User: The target is a helix-turn-helix DNA-binding domain protein, possibly just one domain of it, and the binder is an antibody Fv.

Target sequence: MMIDPQTRSLTDAGFNLADKIDEWLDGHAGLHAPSTIARGVKANTVEVWQVLQWLEREVMVDADGNGRLRKYGARMSHCYAR

Starting design: VH: EVKLLESGPGLVQPSQTLSLTCTVSGFSLTNHVVSWVRQPPGKGLEWIAAIFPDGGTDYNSALKSRLSINRDTSKSQVFLKMNSLQTEDTAIYFCTRDSIVSPLGYWGPGTMVTVSS VL: DIQMTQSPPSLSASLGDKVTITCQASQDIYDRLAWYQQKPGKAPRQLIRYAAHRMLGTPSRFSGSGSGRDFSFSISNVASEDIASYYCLQFYGLLTFGAGTKLEIK

Modelled complex:
């Protein structure tokens, strides 16, 4: 639903949830568990976790912690130049 | 609600320096990328500069030697300076913010800059 | 830098037509392409991100496809409110737009 199993990219629903997560993270400093973020955006925790993993692979969020304890927050650095 | 509003001098003379300000609200400059994009009358869009959450910057390669982008995060303002203006720099200048998954998601209304002798 | 070649520069359609606009990148940009609509006198609006994914609020008659270097954007059932200029943007590297396509109604 949030991740296309063949392409491993976000679906339209996944991108829309990413926008909601972004809005929530902007208002909440630091790193947060997927369950905390899911309550904040009023969405399913597993779906939020799937989107956060994709955002992390794309280097769009900061993350720390091991396994199921991993927490996520707004990313502090970017550039367009490669 | 995310808002961006550009302000600038309107009319400037060739060889002068352009100074533009983008005032933002509804988000923190330390969390989101802000860019400047310009559009000459009747022509297409051209991305020109960006400033990132950590203060890093990127510039359009063709314009880089004339550009400087800076910000004052406490005032929620982003600044663009462009030196050595020519008539072909006449354009509407837009301020934009990225979304998390794609650039240039939010746009201000733009400000017209005319470079004329 | 990455060049984007957008075609056609202008296009005239009747209401109800399907129209297609293309962008070609000078190198592989994978799926890092977005499409924007700009109505006369207004700021651009992002319609599609990651080549094919509609923004919330983008009508389903707008679609995008492609990857690598070749991308297409289509409007099915063209309506009067679709009169605008359309631009692709690559975001694999330093941001570059296509030259734009002006859509007019006959």
């Amino acid at each position: 639903m949030m991740i296309d199993p063949q392409t491993r990219s976000l679906t339209d629903a996944g991108f829309n949830l990413a926008d909601k997560i972004d809005e929530w993270l902007d208002g909440h400093a630091g790193l947060h568990a997927p369950s905390t973020i899911a309550r904040g955006v009023k969405a399913n925790t597993v779906e939020v976790w799937q989107v956060l993993q994709w955002l992390e692979r794309e280097v769009m969020v900061d993350a720390d912690g091991n396994g199921r304890l991993r927490k996520y927050g707004a990313r502090m650095s970017h550039c367009y130049a490669r | 609600e995310v808002k961006l509003l550009e302000s600038g001098p309107g009319l400037v003379q060739p060889s002068q320096t352009l100074s533009l300000t983008c005032t933002v609200s509804g988000f923190s400059l330390t969390n989101h990328v802000v860019s400047w994009v310009r559009q000459p009358p009747g022509k297409g869009l051209e991305w020109i500069a960006a400033i990132f959450p950590d203060g890093g910057t990127d510039y359009n390669s063709a314009l880089k030697s004339r550009l400087s982008i800076n910000r004052d995060t406490s005032k929620s303002q982003v600044f663009l300076k462009m030196n050595s203006l020519q008539t072909e720099d006449t354009a509407i200048y837009f301020c934009t913010r990225d979304s998390i998954v794609s650039p240039l998601g939010y746009w201000g209304p733009g400000t017209m800059v005319t470079v004329s002798s | 830098d990455i060049q984007m070649t957008q075609s056609p520069p202008s296009l005239s359609a009747s209401l109800g037509d399907k129209v297609t606009i293309t962008c070609q990148a000078s190198q592989d940009i994978y799926d890092r392409l977005a499409w924007y609509q700009q109505k006369p006198g207004k700021a651009p609006r992002q319609l599609i991100r990651y080549a094919a994914h509609r923004m919330l609020g983008t009508p389903s008659r707008f679609s995008g496809s492609g990857s690598g270097r070749d991308f297409s954007f289509s409007i099915s059932n063209v309506a009067s409110e679709d009169i605008a200029s359309y631009y692709c943007l690559q975001f694999y590297g330093l941001l570059t737009f296509g030259a734009g396509t002006k859509l007019e109604i006959k």

What does the site look like?

Expert: One helix presents F15 and A18 among the acidic D12, D19, D22 and D26. Another contributes W54, L55 and E58, while the tail from A74 to R82 includes Y80. All structures and binding effects here are computed, not measured. Antibody residues carry a VH or VL label, unlabelled residues belong to the target, and numbering runs sequentially along each chain. Each step is compared with the baseline, the best design so far.

User: What happens with VH N31Q and VL A52S?

Expert: The pair is predicted to be harmless but brings no gain, so the baseline stays. In CDR-H1, VH N31 hydrogen-bonds to D26, whereas the longer glutamine rests against A74. VH R97 picks up a salt bridge to D26, perhaps compensating. VL position 52 has little contact in either form.

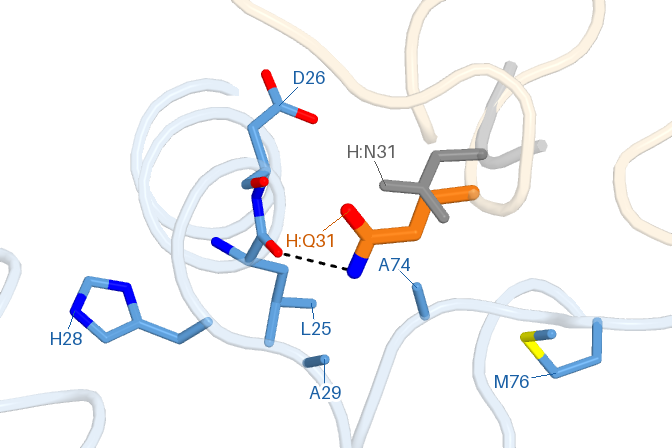
VH N31Q near D26, A29 and A74, with the old side chain gray, the new one orange and target residues blue. Throughout, dashed lines are the polar contacts of just the one model drawn; the description keeps to bonds found in a majority of the models.

User: And VH N31Q with VL D31Q?

Expert: This pair is expected to help, and both changes enter the baseline. VH Q31 trades D26 for a hydrogen bond to the L25 backbone and contact with A29 and A74. VL position 31 makes no stable contact before or after, though removing an acid could suit this acidic site. Neither change appears alone, so the credit remains shared.

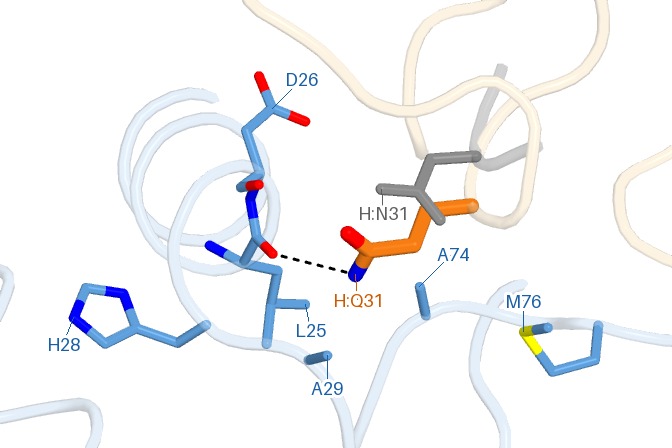
VH N31Q beside L25, D26, A29 and A74.

User: What about VH H32Y, next door in CDR-H1?

Expert: It comes out far behind in the prediction and is dropped. The histidine hydrogen-bonds to D26; tyrosine keeps that bond and adds bonds to D22. Elsewhere, contacts with A18, M60 and N16 disappear, but these hardly explain so large a setback. Extra hydrogen bonds alone do not guarantee a better design.

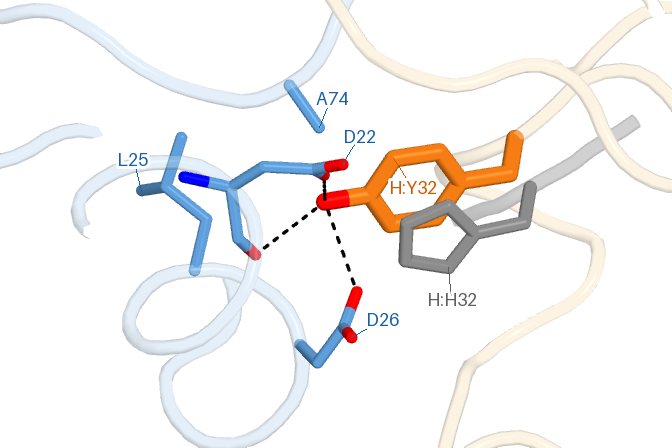
VH H32Y with D22, L25, D26 and A74.

User: How does VH P103D fare in CDR-H3?

Expert: It is predicted to be harmful, so proline stays. The proline lies against Y80. Aspartate hydrogen-bonds to that tyrosine instead, while VH D98 loses its own bond to it. The likely result is an extra, partly buried charge with no net bond gained.

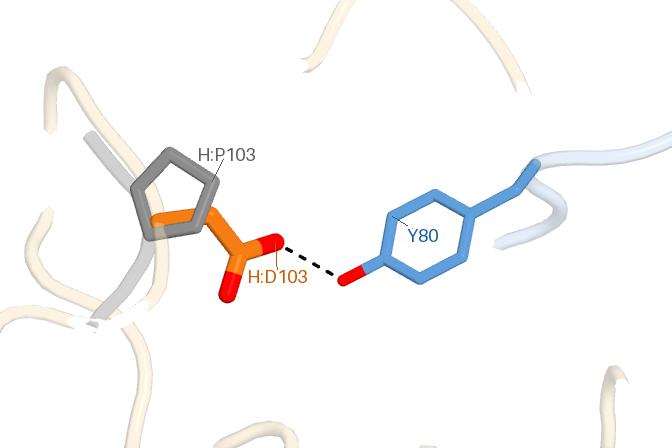
VH P103D next to Y80.

User: What does VH D58Y do in CDR-H2?

Expert: It is expected to hurt and is not kept. The aspartate accepts hydrogen bonds from the backbone of Y80 and A81. Tyrosine bonds to the H78 backbone instead, and VH W47 and VL L94 lose contact with Y80. The small carboxylate probably holds the tail in place.

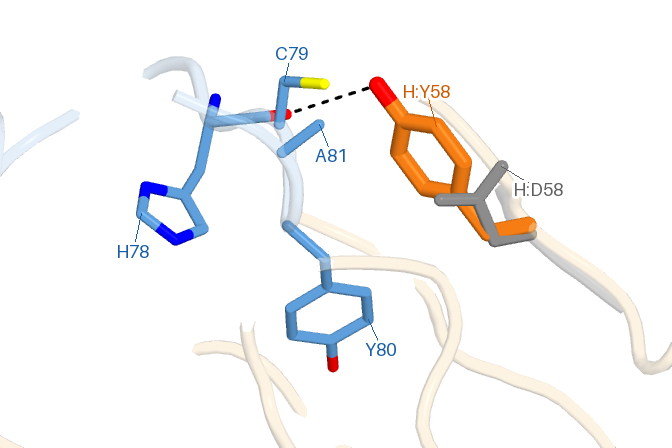
VH D58Y alongside H78, C79, Y80 and A81.

User: And VH P103L?

Expert: The prediction puts it level with the baseline, which stands. Leucine sits against Y80 as proline does, suggesting that another nonpolar side chain can do this job.

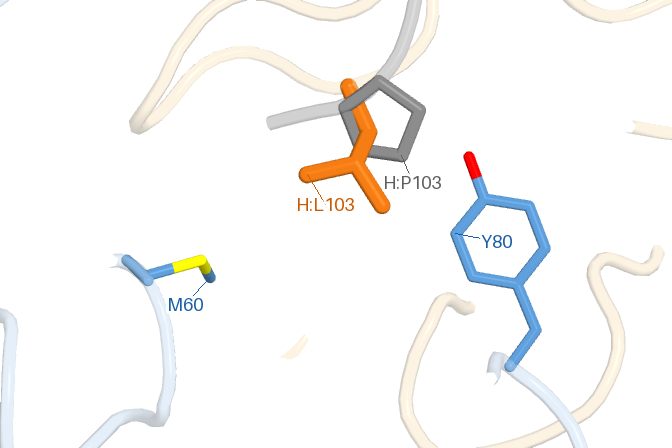
VH P103L with M60 and Y80.

User: What about VH H32R?

Expert: Arginine comes out ahead in the prediction and joins the baseline. Where histidine hydrogen-bonds to D26, it forms salt bridges with both D22 and D26 and also bonds to the D22 backbone. Tyrosine reaches the same residues, so the advantage plausibly lies in a flexible, positively charged side chain meeting two acids.

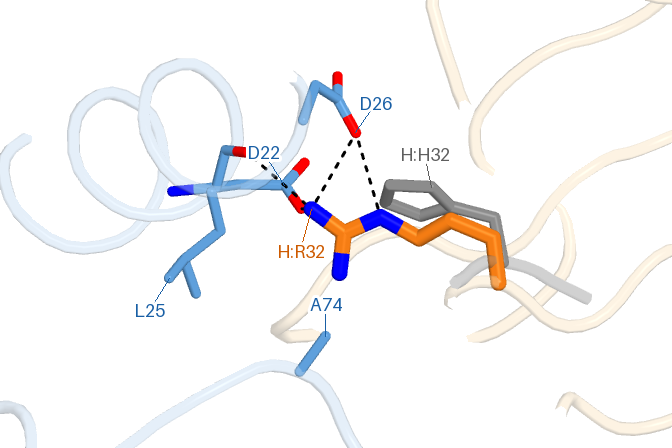
VH H32R with D22, L25, D26 and A74.

User: How do VH I100Y and VL H53W fare together?

Expert: They are expected to hurt badly, and neither is kept. In CDR-H3, VH I100 nestles among I21, D22, L55 and V61; in CDR-L2, VL H53 touches T11 and F15 and hydrogen-bonds to D12. The variant has no reliable modelled placement, so its contacts are unknown. Either larger ring might crowd its surroundings.

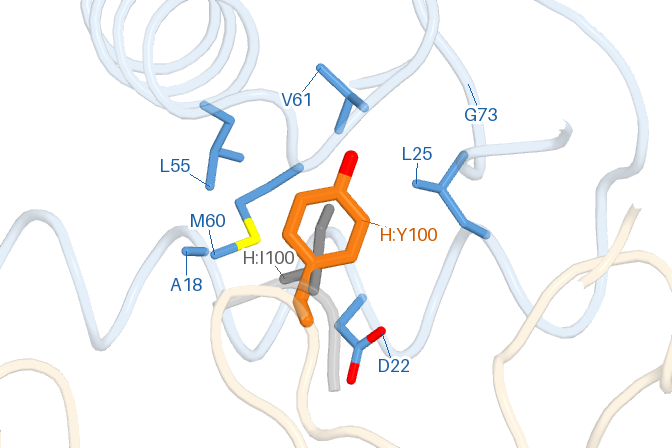
VH I100Y laid onto the earlier design's pose, near A18, D22, L55 and V61.

User: What comes of VH F52Y, VH R97K and VH S99D?

Expert: Together they are predicted to make no real difference, leaving the baseline unchanged. VH Y52 keeps the phenylalanine's contacts with H78, C79 and Y80 and adds S77. VH K97 bridges only to D26, where arginine also reaches D22. VH D99 puts a negative charge near D22, which serine only grazes. Gains and losses may cancel.

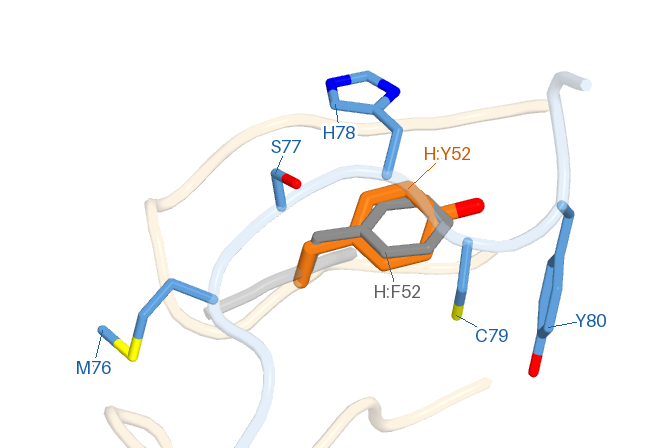
VH F52Y against S77, H78, C79 and Y80.

User: And VH F27K with VH I100D?

Expert: This pair is predicted to be very harmful and is discarded. VH K27 gains salt bridges to E23 and D26, where phenylalanine has little contact. VH D100 keeps its backbone bond to D22, but loses I21, L55 and V61 and brings like charges together. That looks the likelier cause, although removing the phenylalanine could also disturb CDR-H1.

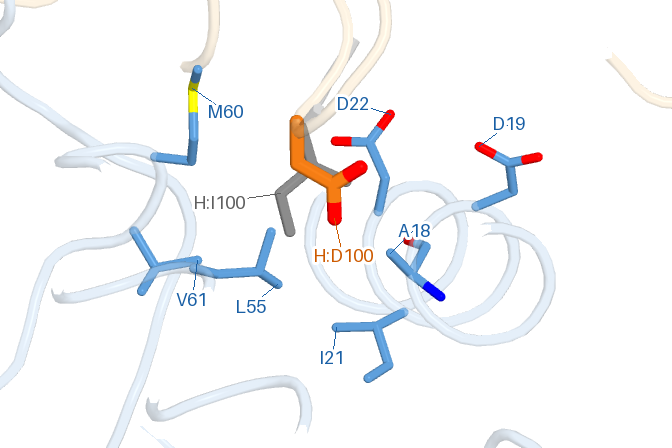
VH I100D among I21, D22, L55, M60 and V61.

User: What does VH P103V do?

Expert: It is expected neither to help nor to hurt, so the baseline holds. Valine preserves the proline's contact with Y80, as leucine does. The exact nonpolar shape seems to matter little.

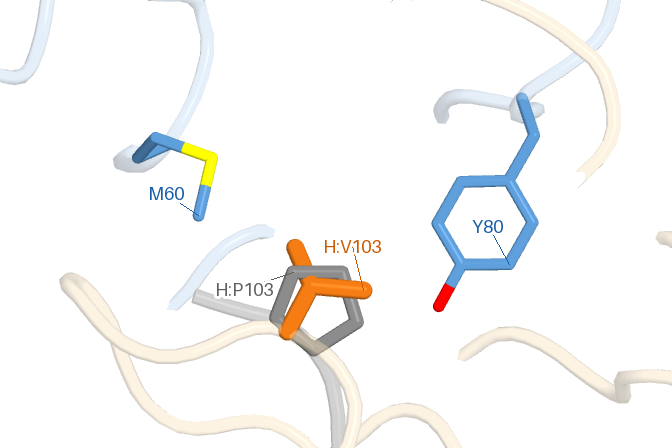
VH P103V near M60 and Y80.

User: What about VL R49E and VL Y50R?

Expert: They fall far behind in the prediction, and both are dropped. The framework residue VL R49 bonds to N16 and forms a salt bridge with D19; glutamate loses both and faces D19 with a like charge. In CDR-L2, VL R50 turns the tyrosine's hydrogen bond to E58 into a salt bridge but loses M60. Both still touch F15. Repulsion and the missing aromatic ring could each contribute.

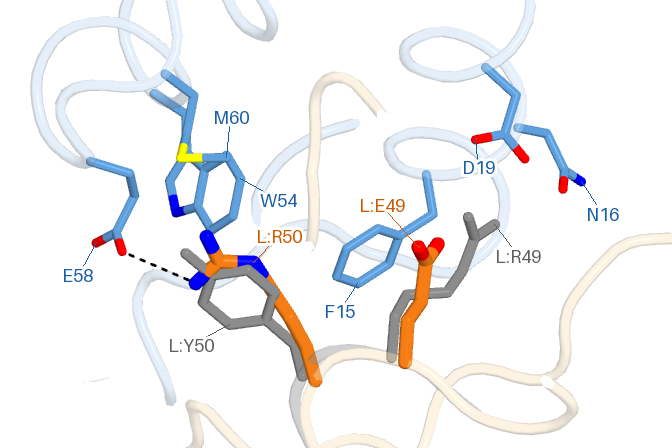
VL R49E and VL Y50R with F15, N16, D19, W54, E58 and M60.

User: And VL H53L by itself?

Expert: It is expected to hurt severely, so histidine stays. Leucine retains F15 but gives up T11 and the hydrogen bond to D12. This position apparently needs a polar partner for that acid as well as contact with the phenylalanine.

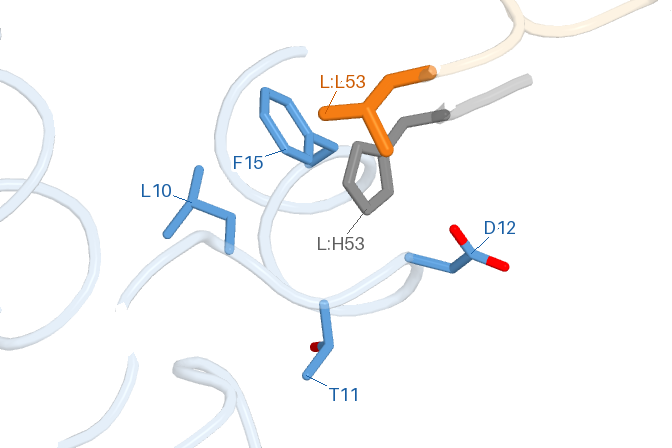
VL H53L beside T11, D12 and F15.

User: How do VH P53G, VH S99T and VH P103T fare?

Expert: The combination is predicted to be helpful, and all three enter the baseline. In CDR-H2, the proline's contact with M76 becomes a backbone-to-backbone hydrogen bond, plausibly because glycine has the amide hydrogen that proline lacks. VH T99 rests against D22, which serine only brushes. VH T103 has less contact with Y80 than proline, while VH V33 gains contact there. No single change can claim the benefit.

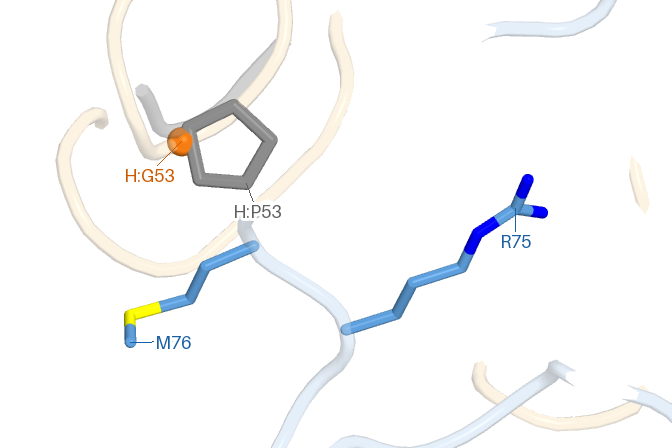
VH P53G next to R75 and M76.

User: What about VH G26Y?

Expert: It is predicted to be harmless, with no advantage, and is not adopted. Glycine and tyrosine both make only glancing contact with D26, so the ring seems to find little to engage at this edge of CDR-H1.

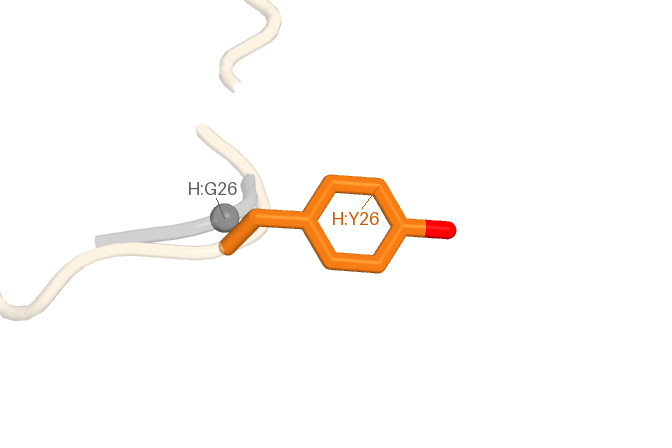
VH G26Y, with no target residue close enough to be drawn.

User: And VH D58Y combined with VL R49Y and VL G93L?

Expert: The set comes out far behind in the prediction and is rejected. VH Y58 again forfeits the backbone bonds to Y80 and A81. VL Y49 keeps F15 but replaces the D19 salt bridge with a hydrogen bond. In CDR-L3, VL L93 only skims the tail, much as glycine does. VH D58Y is unfavorable alone on an earlier baseline, so it probably contributes.

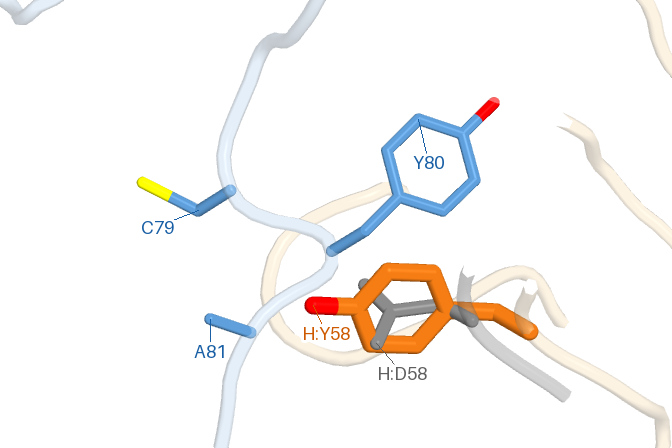
VH D58Y with C79, Y80 and A81.

User: What happens with VH I100T and VL G93Y?

Expert: They are expected to hurt, and the baseline is retained. The smaller, polar VH T100 keeps D22 but loses A18, I21, L25, L55 and V61. VL Y93 gains contact with A81, which glycine lacks. The loss of nonpolar packing probably outweighs that, though the two effects are not separated.

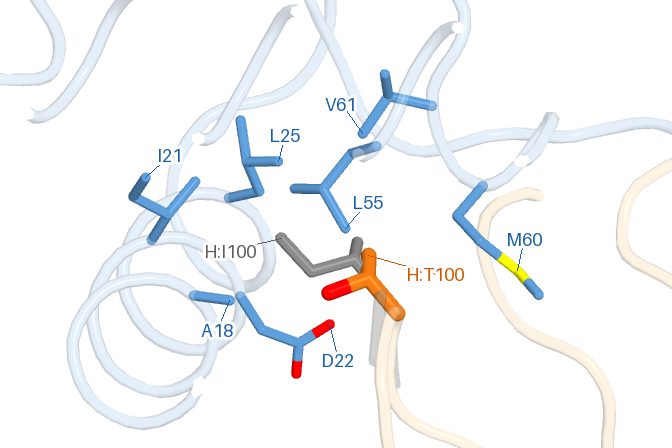
VH I100T among A18, I21, D22, L25, L55 and V61.

User: And VH G53L?

Expert: Leucine comes out behind in the prediction, so glycine remains. It touches A74, R75 and M76, but the backbone bond to M76 disappears, along with the contact between VH V33 and Y80. A side chain here may keep the two backbones from pairing closely.

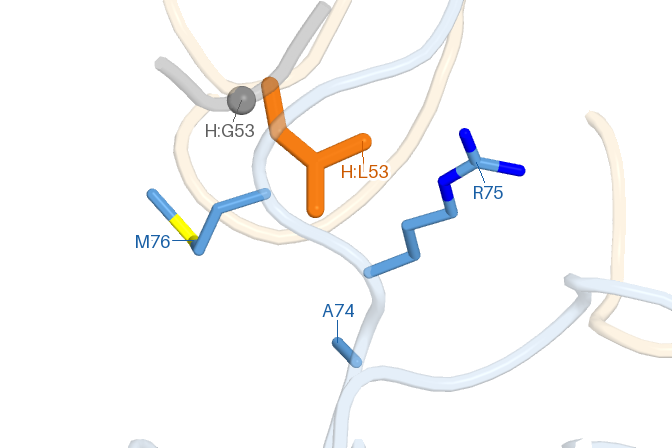
VH G53L against A74, R75 and M76.

User: Which design is best overall?

Expert: It carries VH N31Q, VH H32R, VH P53G, VH S99T, VH P103T and VL D31Q. It comes out far ahead of the start in the prediction, with a confidently modelled interface.

Final design: VH: EVKLLESGPGLVQPSQTLSLTCTVSGFSLTQRVVSWVRQPPGKGLEWIAAIFGDGGTDYNSALKSRLSINRDTSKSQVFLKMNSLQTEDTAIYFCTRDTIVSTLGYWGPGTMVTVSS VL: DIQMTQSPPSLSASLGDKVTITCQASQDIYQRLAWYQQKPGKAPRQLIRYAAHRMLGTPSRFSGSGSGRDFSFSISNVASEDIASYYCLQFYGLLTFGAGTKLEIK

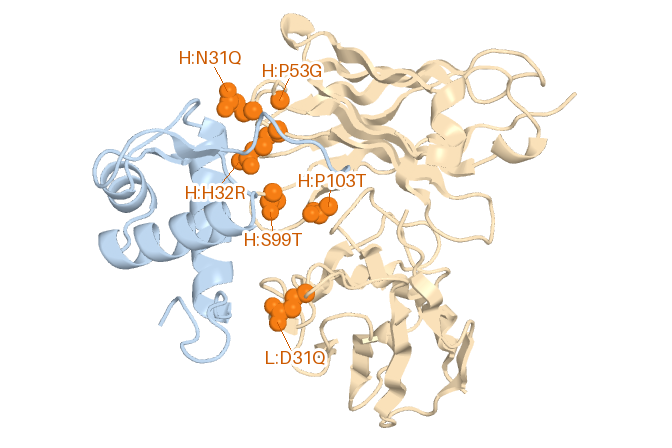
The whole final complex, with the target pale blue, the binder pale orange and side chains that differ from the start as orange spheres.

User: So what does this target want from a binder?

Expert: The predictions favor positive charge along the acidic helix: VH R32 and VH R97 facing D22 and D26, and VL R49 facing D19. VL H53 supplies a polar partner for D12. VH H32R is the one benefit traced to a single change.

They also favor nonpolar contact beside those acids. VH I100 fits among A18, I21, L25, L55 and V61, while VH V101 and VL Y50 cover F15. Every variant replacing that isoleucine falls behind, though always with a second change present.

Along the tail, the predictions favor backbone hydrogen bonds, from VH G53 and VH D54 to M76 and from the VH D58 carboxylate to Y80 and A81. Y80 itself is surrounded by VH V33, VH W47, VH F52, VL L94 and VL L95, and bonds to VH D98. Nearby, VH position 103 accepts several uncharged side chains.

The single changes to avoid are tyrosine at VH 32 or VH 58, leucine at VH 53 or VL 53, and aspartate at VH 103. With less certainty, the predictions also argue against acids at VH 100 or VL 49, where they face the target's own.